# Designing a minibinder against Antirepressor

Target, Antirepressor (possibly a single domain): MTDRFGLPSNKAKVLQKKVASKVYMFTGGKYSNAHKKLGAKVFREFYKDLNNRFDVVKYSDIPLSRYDEATEYLDMWQPSFNTTLEIRGLNSQTSFDFEA

Starting binder: SSLSEEARREVRRLIRQGRGEEALLVYFAATGPDSSVVDEFLRREERPEVSEEKVREVARPYLRDAEEMGFDELAEVLREFV

Co-folded model of the target and the binder:
Amino acid sequence: MTDRFGLPSNKAKVLQKKVASKVYMFTGGKYSNAHKKLGAKVFREFYKDLNNRFDVVKYSDIPLSRYDEATEYLDMWQPSFNTTLEIRGLNSQTSFDFEA
Amino acid sequence: SSLSEEARREVRRLIRQGRGEEALLVYFAATGPDSSVVDEFLRREERPEVSEEKVREVARPYLRDAEEMGFDELAEVLREFV
Repeated sequence: MTDRFGLPSNKAKVLQKKVASKVYMFTGGKYSNAHKKLGAKVFREFYKDLNNRFDVVKYSDIPLSRYDEATEYLDMWQPSFNTTLEIRGLNSQTSFDFEA
Repeated sequence: SSLSEEARREVRRLIRQGRGEEALLVYFAATGPDSSVVDEFLRREERPEVSEEKVREVARPYLRDAEEMGFDELAEVLREFV
């Protein structure tokens, strides 16, 4: 029971920033239609998958000894197939001519 | 703290307007890689505040998510509304 304290604050923040960077990548950025409408859903899906993968309640409870494993998991993570289709659909509707 | 007072004000404003998803996005933007100011990000659209009962209904599921995911500073703000 060596690292049962979870991640130090600086490591938890690194993971949090990496999650945000990946969500922006999948949605098309914080100004994209998909991010505005689905961004929060993608964040929730990401954190839920991360917590389940490492069998923790909160991502900051991931043991420090598994930090590199968690980083690799974040690098490989993708939203579900259905969420990916929703993202593509919303971003193909990015032009409302009356708002341009 | 990592969540600025400006970001906290924006989260509160959006929650009072029933805009829970946008409040969550403000939190993620404020704690993300760029830590940018969110005013232009969310537009300064004026919307009427919703009833206190609706505010509670909006805030409660987001508070539960924030506590579950370990977003303590977001949970701190959301507890003001439940």

All structures and binding effects here are computed rather than measured, and may be mistaken.

## Helices 2 and 3 facing the target's R44 and Y47

The first mutant is M69N, in binder helix 3, where methionine rests against the target's R44 and Y47. Computed binding goes down, and the starting design remains the incumbent. The mutant has no reliable placement on the target. Asparagine is probably too short and polar to cover the tyrosine ring and arginine stem.

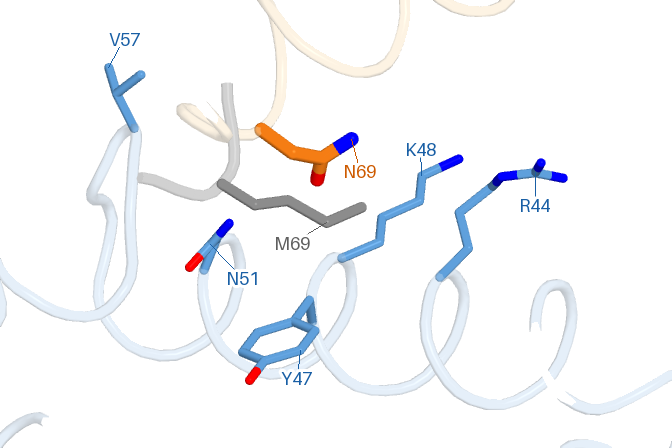
M69N near target R44, Y47 and N51, with the old side chain gray, the new one orange and target residues blue. The close-ups each come from a single predicted structure, whose polar contacts are dashed; a bond that most other predictions lack is treated as absent in the text.

E21R changes a helix 2 glutamate that forms a salt bridge with target R44. It is a poorer predicted binder and is dropped. Its pose is uncertain, but the reversal presumably trades attraction for repulsion on a positively charged surface.

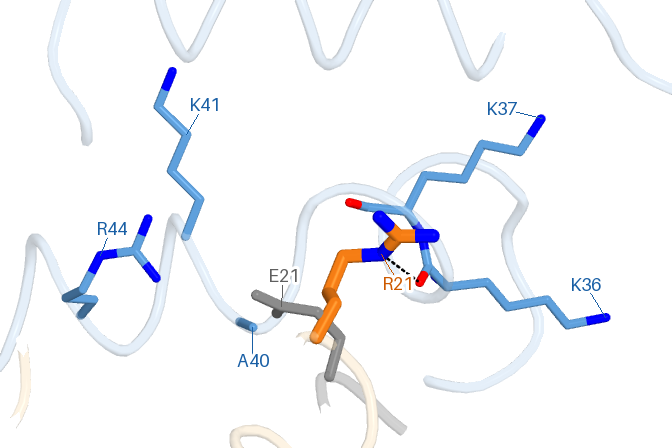
E21R among target K36, K37, A40, K41 and R44.

Further along helix 2, F28 lies against the target's F43 and Y47. The change F28Y is predicted to be harmful, so phenylalanine stays. No dependable pose emerges, though the added hydroxyl may be hard to accommodate against these aromatic rings.

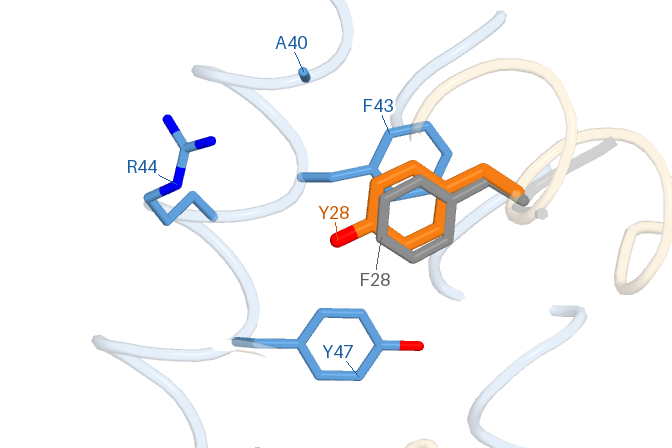
F28Y beside target A40, F43, R44 and Y47.

## The binder's loops and the contact with target R44

E40L replaces a binder loop glutamate that only grazes target Y31. Computed binding falls sharply, and the change is discarded. The mutant cannot be placed with confidence, and such a faint original contact does not explain the loss.

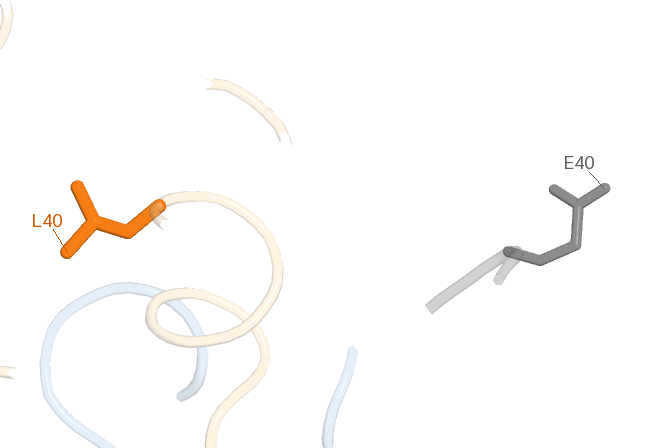
E40L laid onto the incumbent's pose, with no target residue near enough to draw.

E21W puts a large, neutral ring in place of the glutamate paired with target R44. This is a much poorer predicted binder and is set aside. Its position on the target is unresolved. The likely costs are the missing charge pair and the bulk of tryptophan.

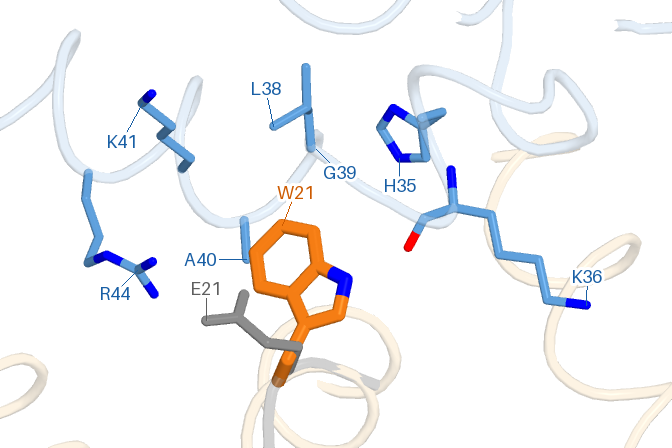
E21W laid onto the incumbent's pose, near target K36, A40, K41 and R44.

V37E alters a binder loop valine that has no consistent contact with the target. Computed binding goes up, and this mutant becomes the incumbent. E37 makes no lasting contact either, so the contacts leave the gain unexplained. Longer-range attraction to the lysine-rich target is one possibility.

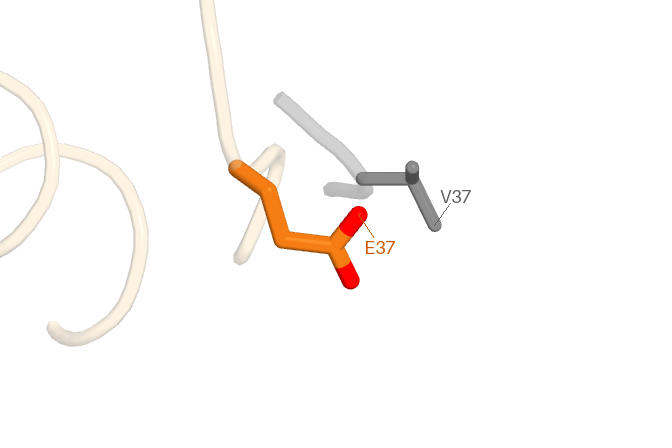
V37E, with no target residue close enough to show.

In the loop after binder helix 3, G70 just brushes target K58. G70Y is predicted to be very harmful and is not kept. No trustworthy pose is found. Glycine can adopt backbone angles that strain other residues, so tyrosine may distort the turn or simply crowd it.

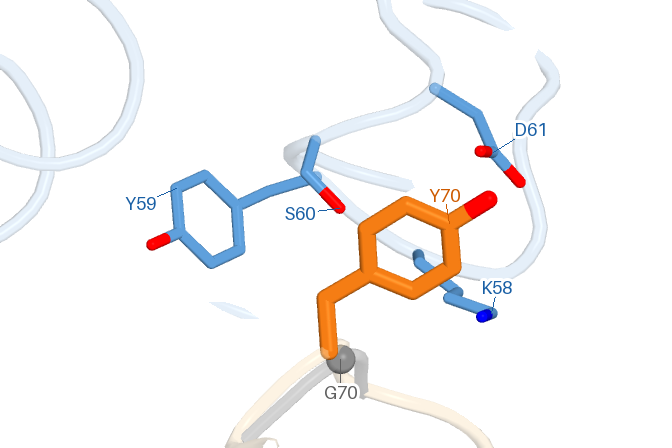
G70Y laid onto the incumbent's pose, near target K58, Y59, S60 and D61.

E21A trims the binder's salt-bridge partner for target R44 to a methyl group. The result is a poorer predicted binder, leaving the incumbent in place. A21 only skims target A40, and binder L25 loses its packing on that residue. Since positive, bulky and small replacements all fare worse, the negative charge itself seems to matter.

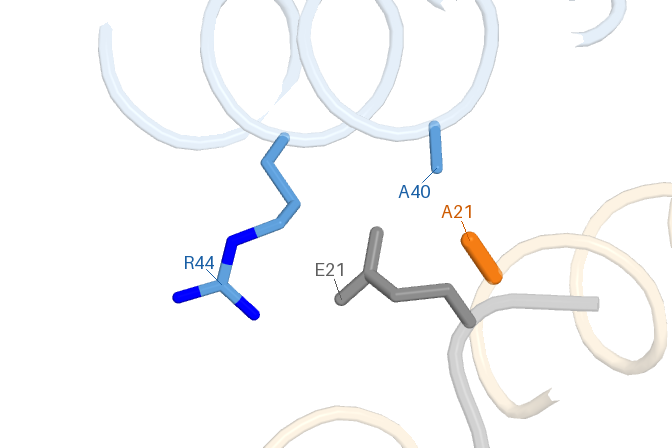
E21A with target A40 and R44.

## Along helix 2

A29Y enlarges a helix 2 alanine that lightly touches the target's Y24 and K30. Computed binding declines, so alanine is retained. The tyrosine packs against target Y24, K30 and H35 and hydrogen-bonds to H35, but the backbone of binder G32 loses its hydrogen bond to target K17. The larger ring may gain its contacts by pushing the neighboring loop out of position.

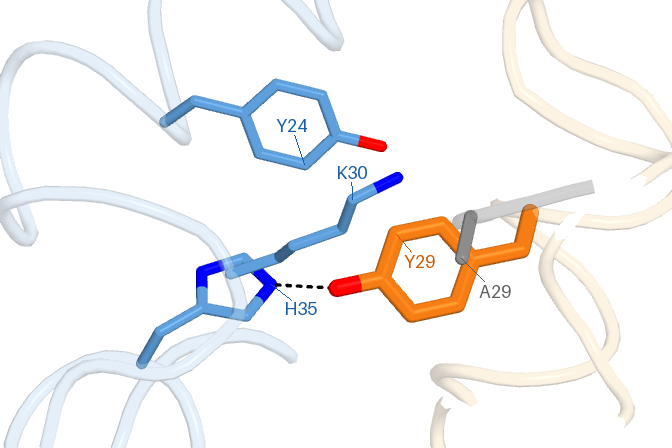
A29Y with target Y24, K30 and H35.

Binder L24 makes only a glancing contact with target R44 in the incumbent. L24I is predicted to be harmful and is left behind. I24 settles on target A40, while binder F28 gains packing on target Y47 and binder P33 on target K17. These added contacts do not account for the decline.

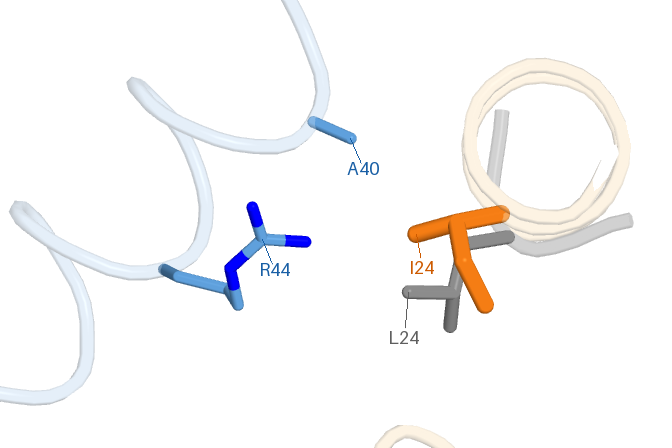
L24I near target A40 and R44.

## The end of helix 3 and its loop

E67N removes the charge from a helix 3 residue at the fringe of target K58. Computed binding is essentially unchanged, and the incumbent stands. N67 stays just as peripheral, which may be why the swap is tolerated. Binder T31 gains a hydrogen bond to target Q16, and binder D72 a salt bridge with K58, without a net benefit.

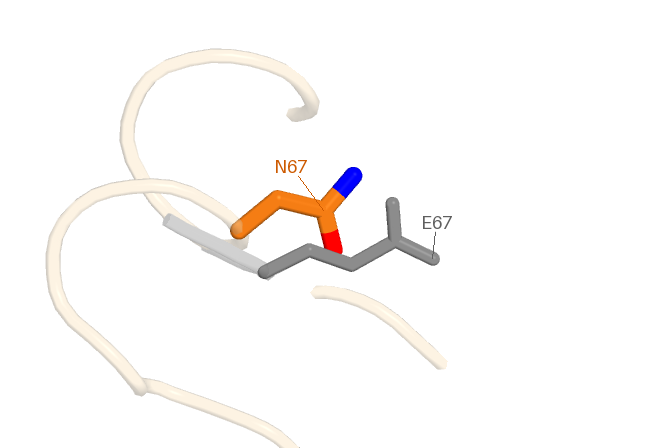
E67N, with no target residue within drawing range.

F71Q exchanges a binder loop ring, stacked against the target's Y47 and Y59, for a polar amide. It is a far better predicted binder and takes over as the incumbent, carrying V37E with it. Q71 hydrogen-bonds to target Q16 and Y47. Packing also appears between binder F28 and target Y47, binder P33 and target K17, and binder D65 and target R44. Glutamine can both donate and accept hydrogen bonds, so it likely satisfies this polar rim while letting the rest of the binder seat more closely.

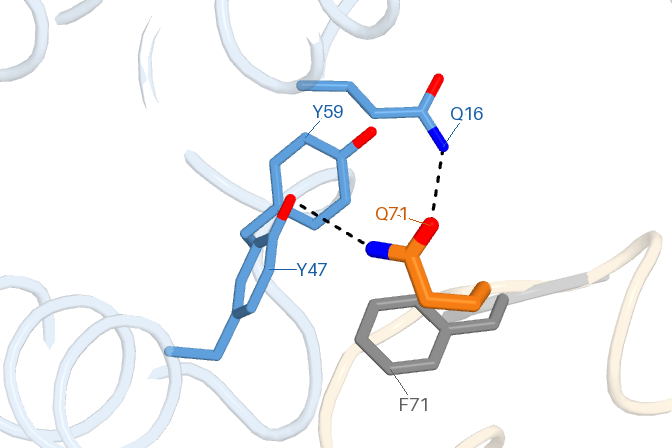
F71Q with target Q16, Y47 and Y59.

## Loop position 41 and the middle of helix 2

Binder F41 leans on the target's K30 and Y31, and its backbone hydrogen-bonds to Y31. F41Y is predicted to be harmless but brings no gain, so it is not adopted. Y41 keeps both packing contacts without the hydrogen bond, and binder L25 slips off target F43. The site appears open enough to accept a hydroxyl.

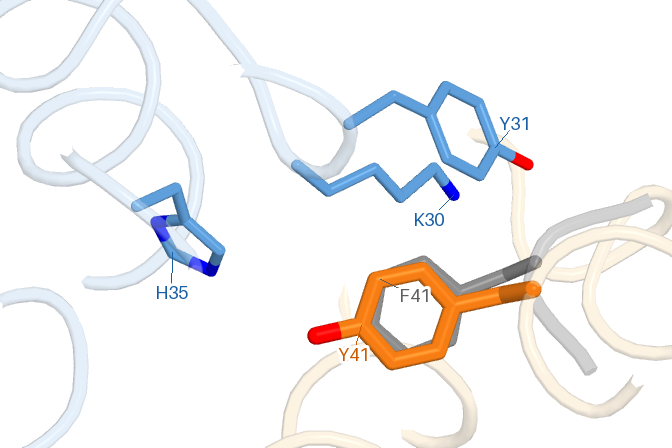
F41Y near target K30, Y31 and H35.

L24I is now made in the incumbent containing Q71, where binder L24 sits on target A40. Computed binding holds about level, and leucine stays. I24 covers the same alanine, and binder T31 picks up a hydrogen bond to target Q16. The earlier penalty is absent, suggesting that the effect of this swap depends on how the rest of the binder sits.

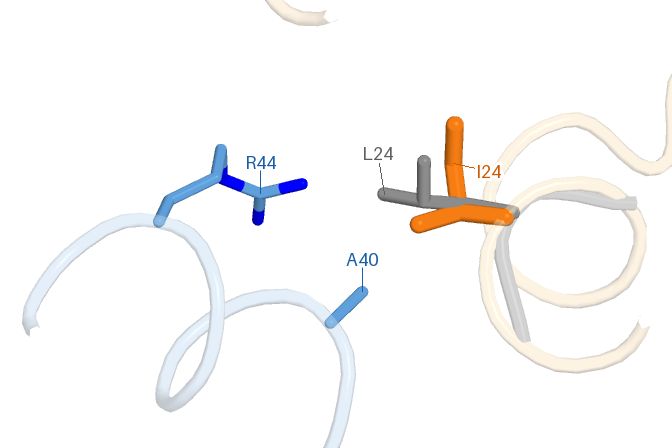
L24I in the Q71 background, with target A40 and R44.

F41L removes the binder ring that lies on target K30 and Y31. The mutant is neither a better nor a poorer predicted binder, and the incumbent continues. L41 retains K30 but gives up both the packing and the backbone hydrogen bond with Y31. Binder E40 now packs on Y31, perhaps compensating.

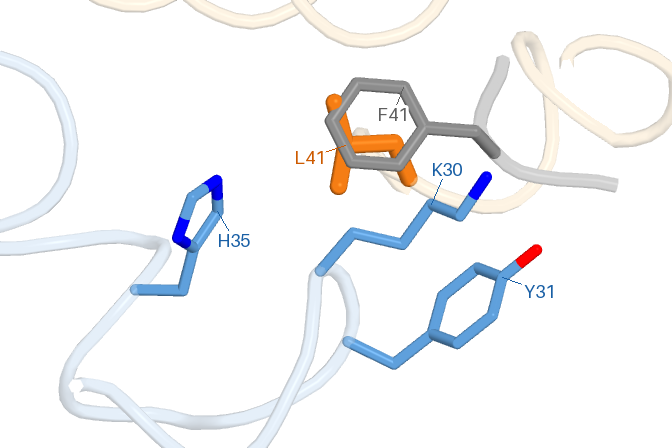
F41L beside target K30, Y31 and H35.

F28V shrinks the helix 2 side chain that spans the target's F43 and Y47. Computed binding drops steeply, and the mutant is rejected. V28 reaches only F43. Binder L24 gains packing on target F43 and R44, and binder Y27 on F43, but binder L25 loses F43. The backbones of binder T31 and G32 also lose their hydrogen bonds to target K17. The helix seems to shift around a space that valine cannot fill.

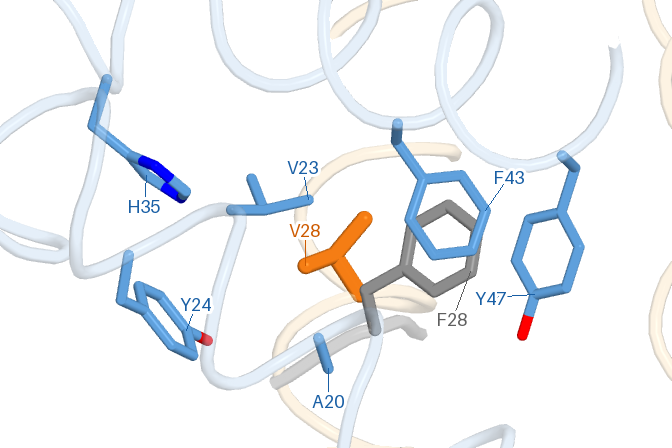
F28V among target A20, V23, Y24, H35, F43 and Y47.

F28Y returns in the Q71 background, adding a hydroxyl to the ring that contacts target F43 and Y47. Here it is predicted to be strongly harmful, and F28 is kept. Y28 still meets both aromatics, and binder E37 gains packing on target K30. However, target K17 loses its backbone hydrogen bond from binder T31 and its packing with binder P33, while binder M69 leaves target F43. Together with the valine result, this suggests a snug, nonpolar site matched to phenylalanine.

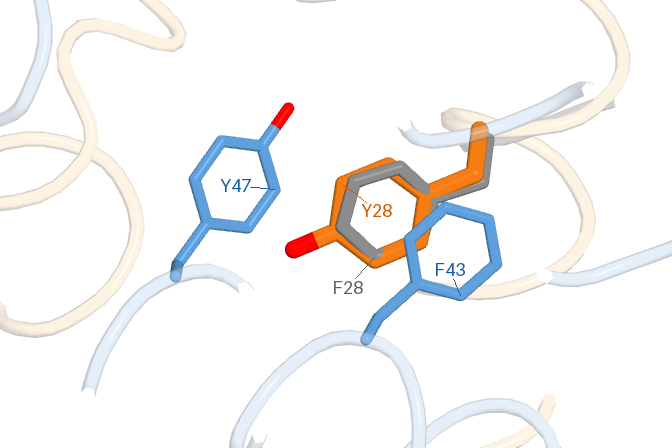
F28Y in the Q71 background, with target F43 and Y47.

F41V puts a small, branched side chain where the binder's phenylalanine contacts target K30 and Y31. Computed binding barely moves, so the incumbent is unchanged. V41 packs on Y31 alone, without the backbone hydrogen bond, and binder E40 again moves against Y31. Tyrosine, leucine and valine are all tolerated, implying that neither the ring nor that hydrogen bond is essential.

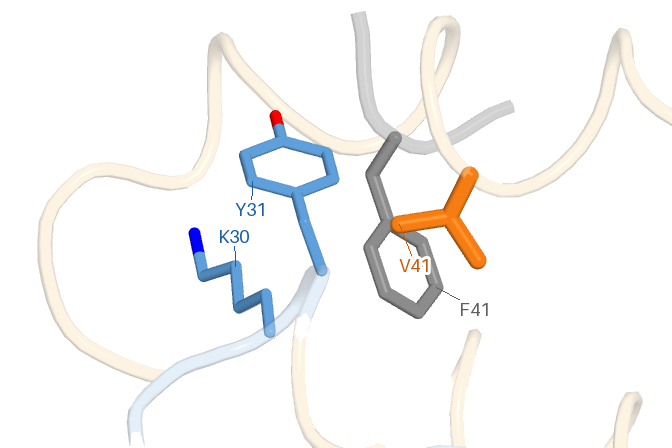
F41V with target K30 and Y31.

## The interface as a whole

The best design carries V37E and F71Q. It is a far better predicted binder than the start, with a confidently modelled interface.

Final binder: SSLSEEARREVRRLIRQGRGEEALLVYFAATGPDSSEVDEFLRREERPEVSEEKVREVARPYLRDAEEMGQDELAEVLREFV

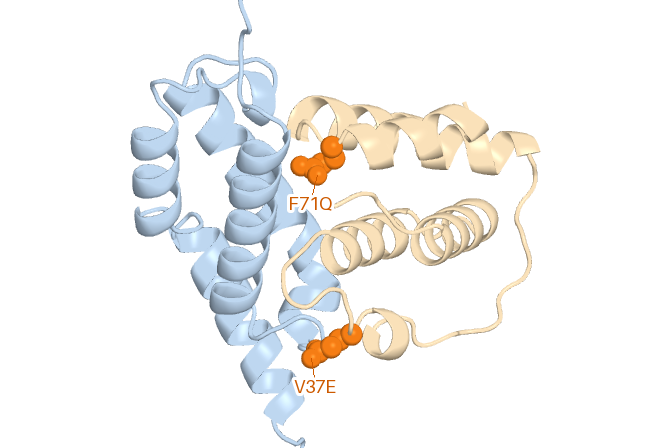
The final complex, with the target pale blue, the binder pale orange and the side chains that differ from the start as orange spheres.

The predictions favor a nonpolar center on the target's A40, F43 and Y47, supplied by binder L24, L25, F28 and M69. Position 28 does best as phenylalanine, with both valine and tyrosine costly, and position 69 prefers methionine to the short, polar asparagine.

Around that center, the predictions favor polar partners: glutamate at binder position 21 for target R44, and glutamine rather than phenylalanine at 71 for target Q16 and Y47. Binder D65 and D72 add salt bridges to target R44 and K58, though neither is changed in any mutant. Glutamate is also preferred at binder position 37, despite having no steady contact.

Binder positions 41 and 67 accept the replacements tried. The predictions argue against tyrosine at the small binder positions 29 and 70, leucine at 40, and changes that disturb the backbone hydrogen bonds from binder T31 and G32 to target K17. Extra contacts alone do not ensure better computed binding.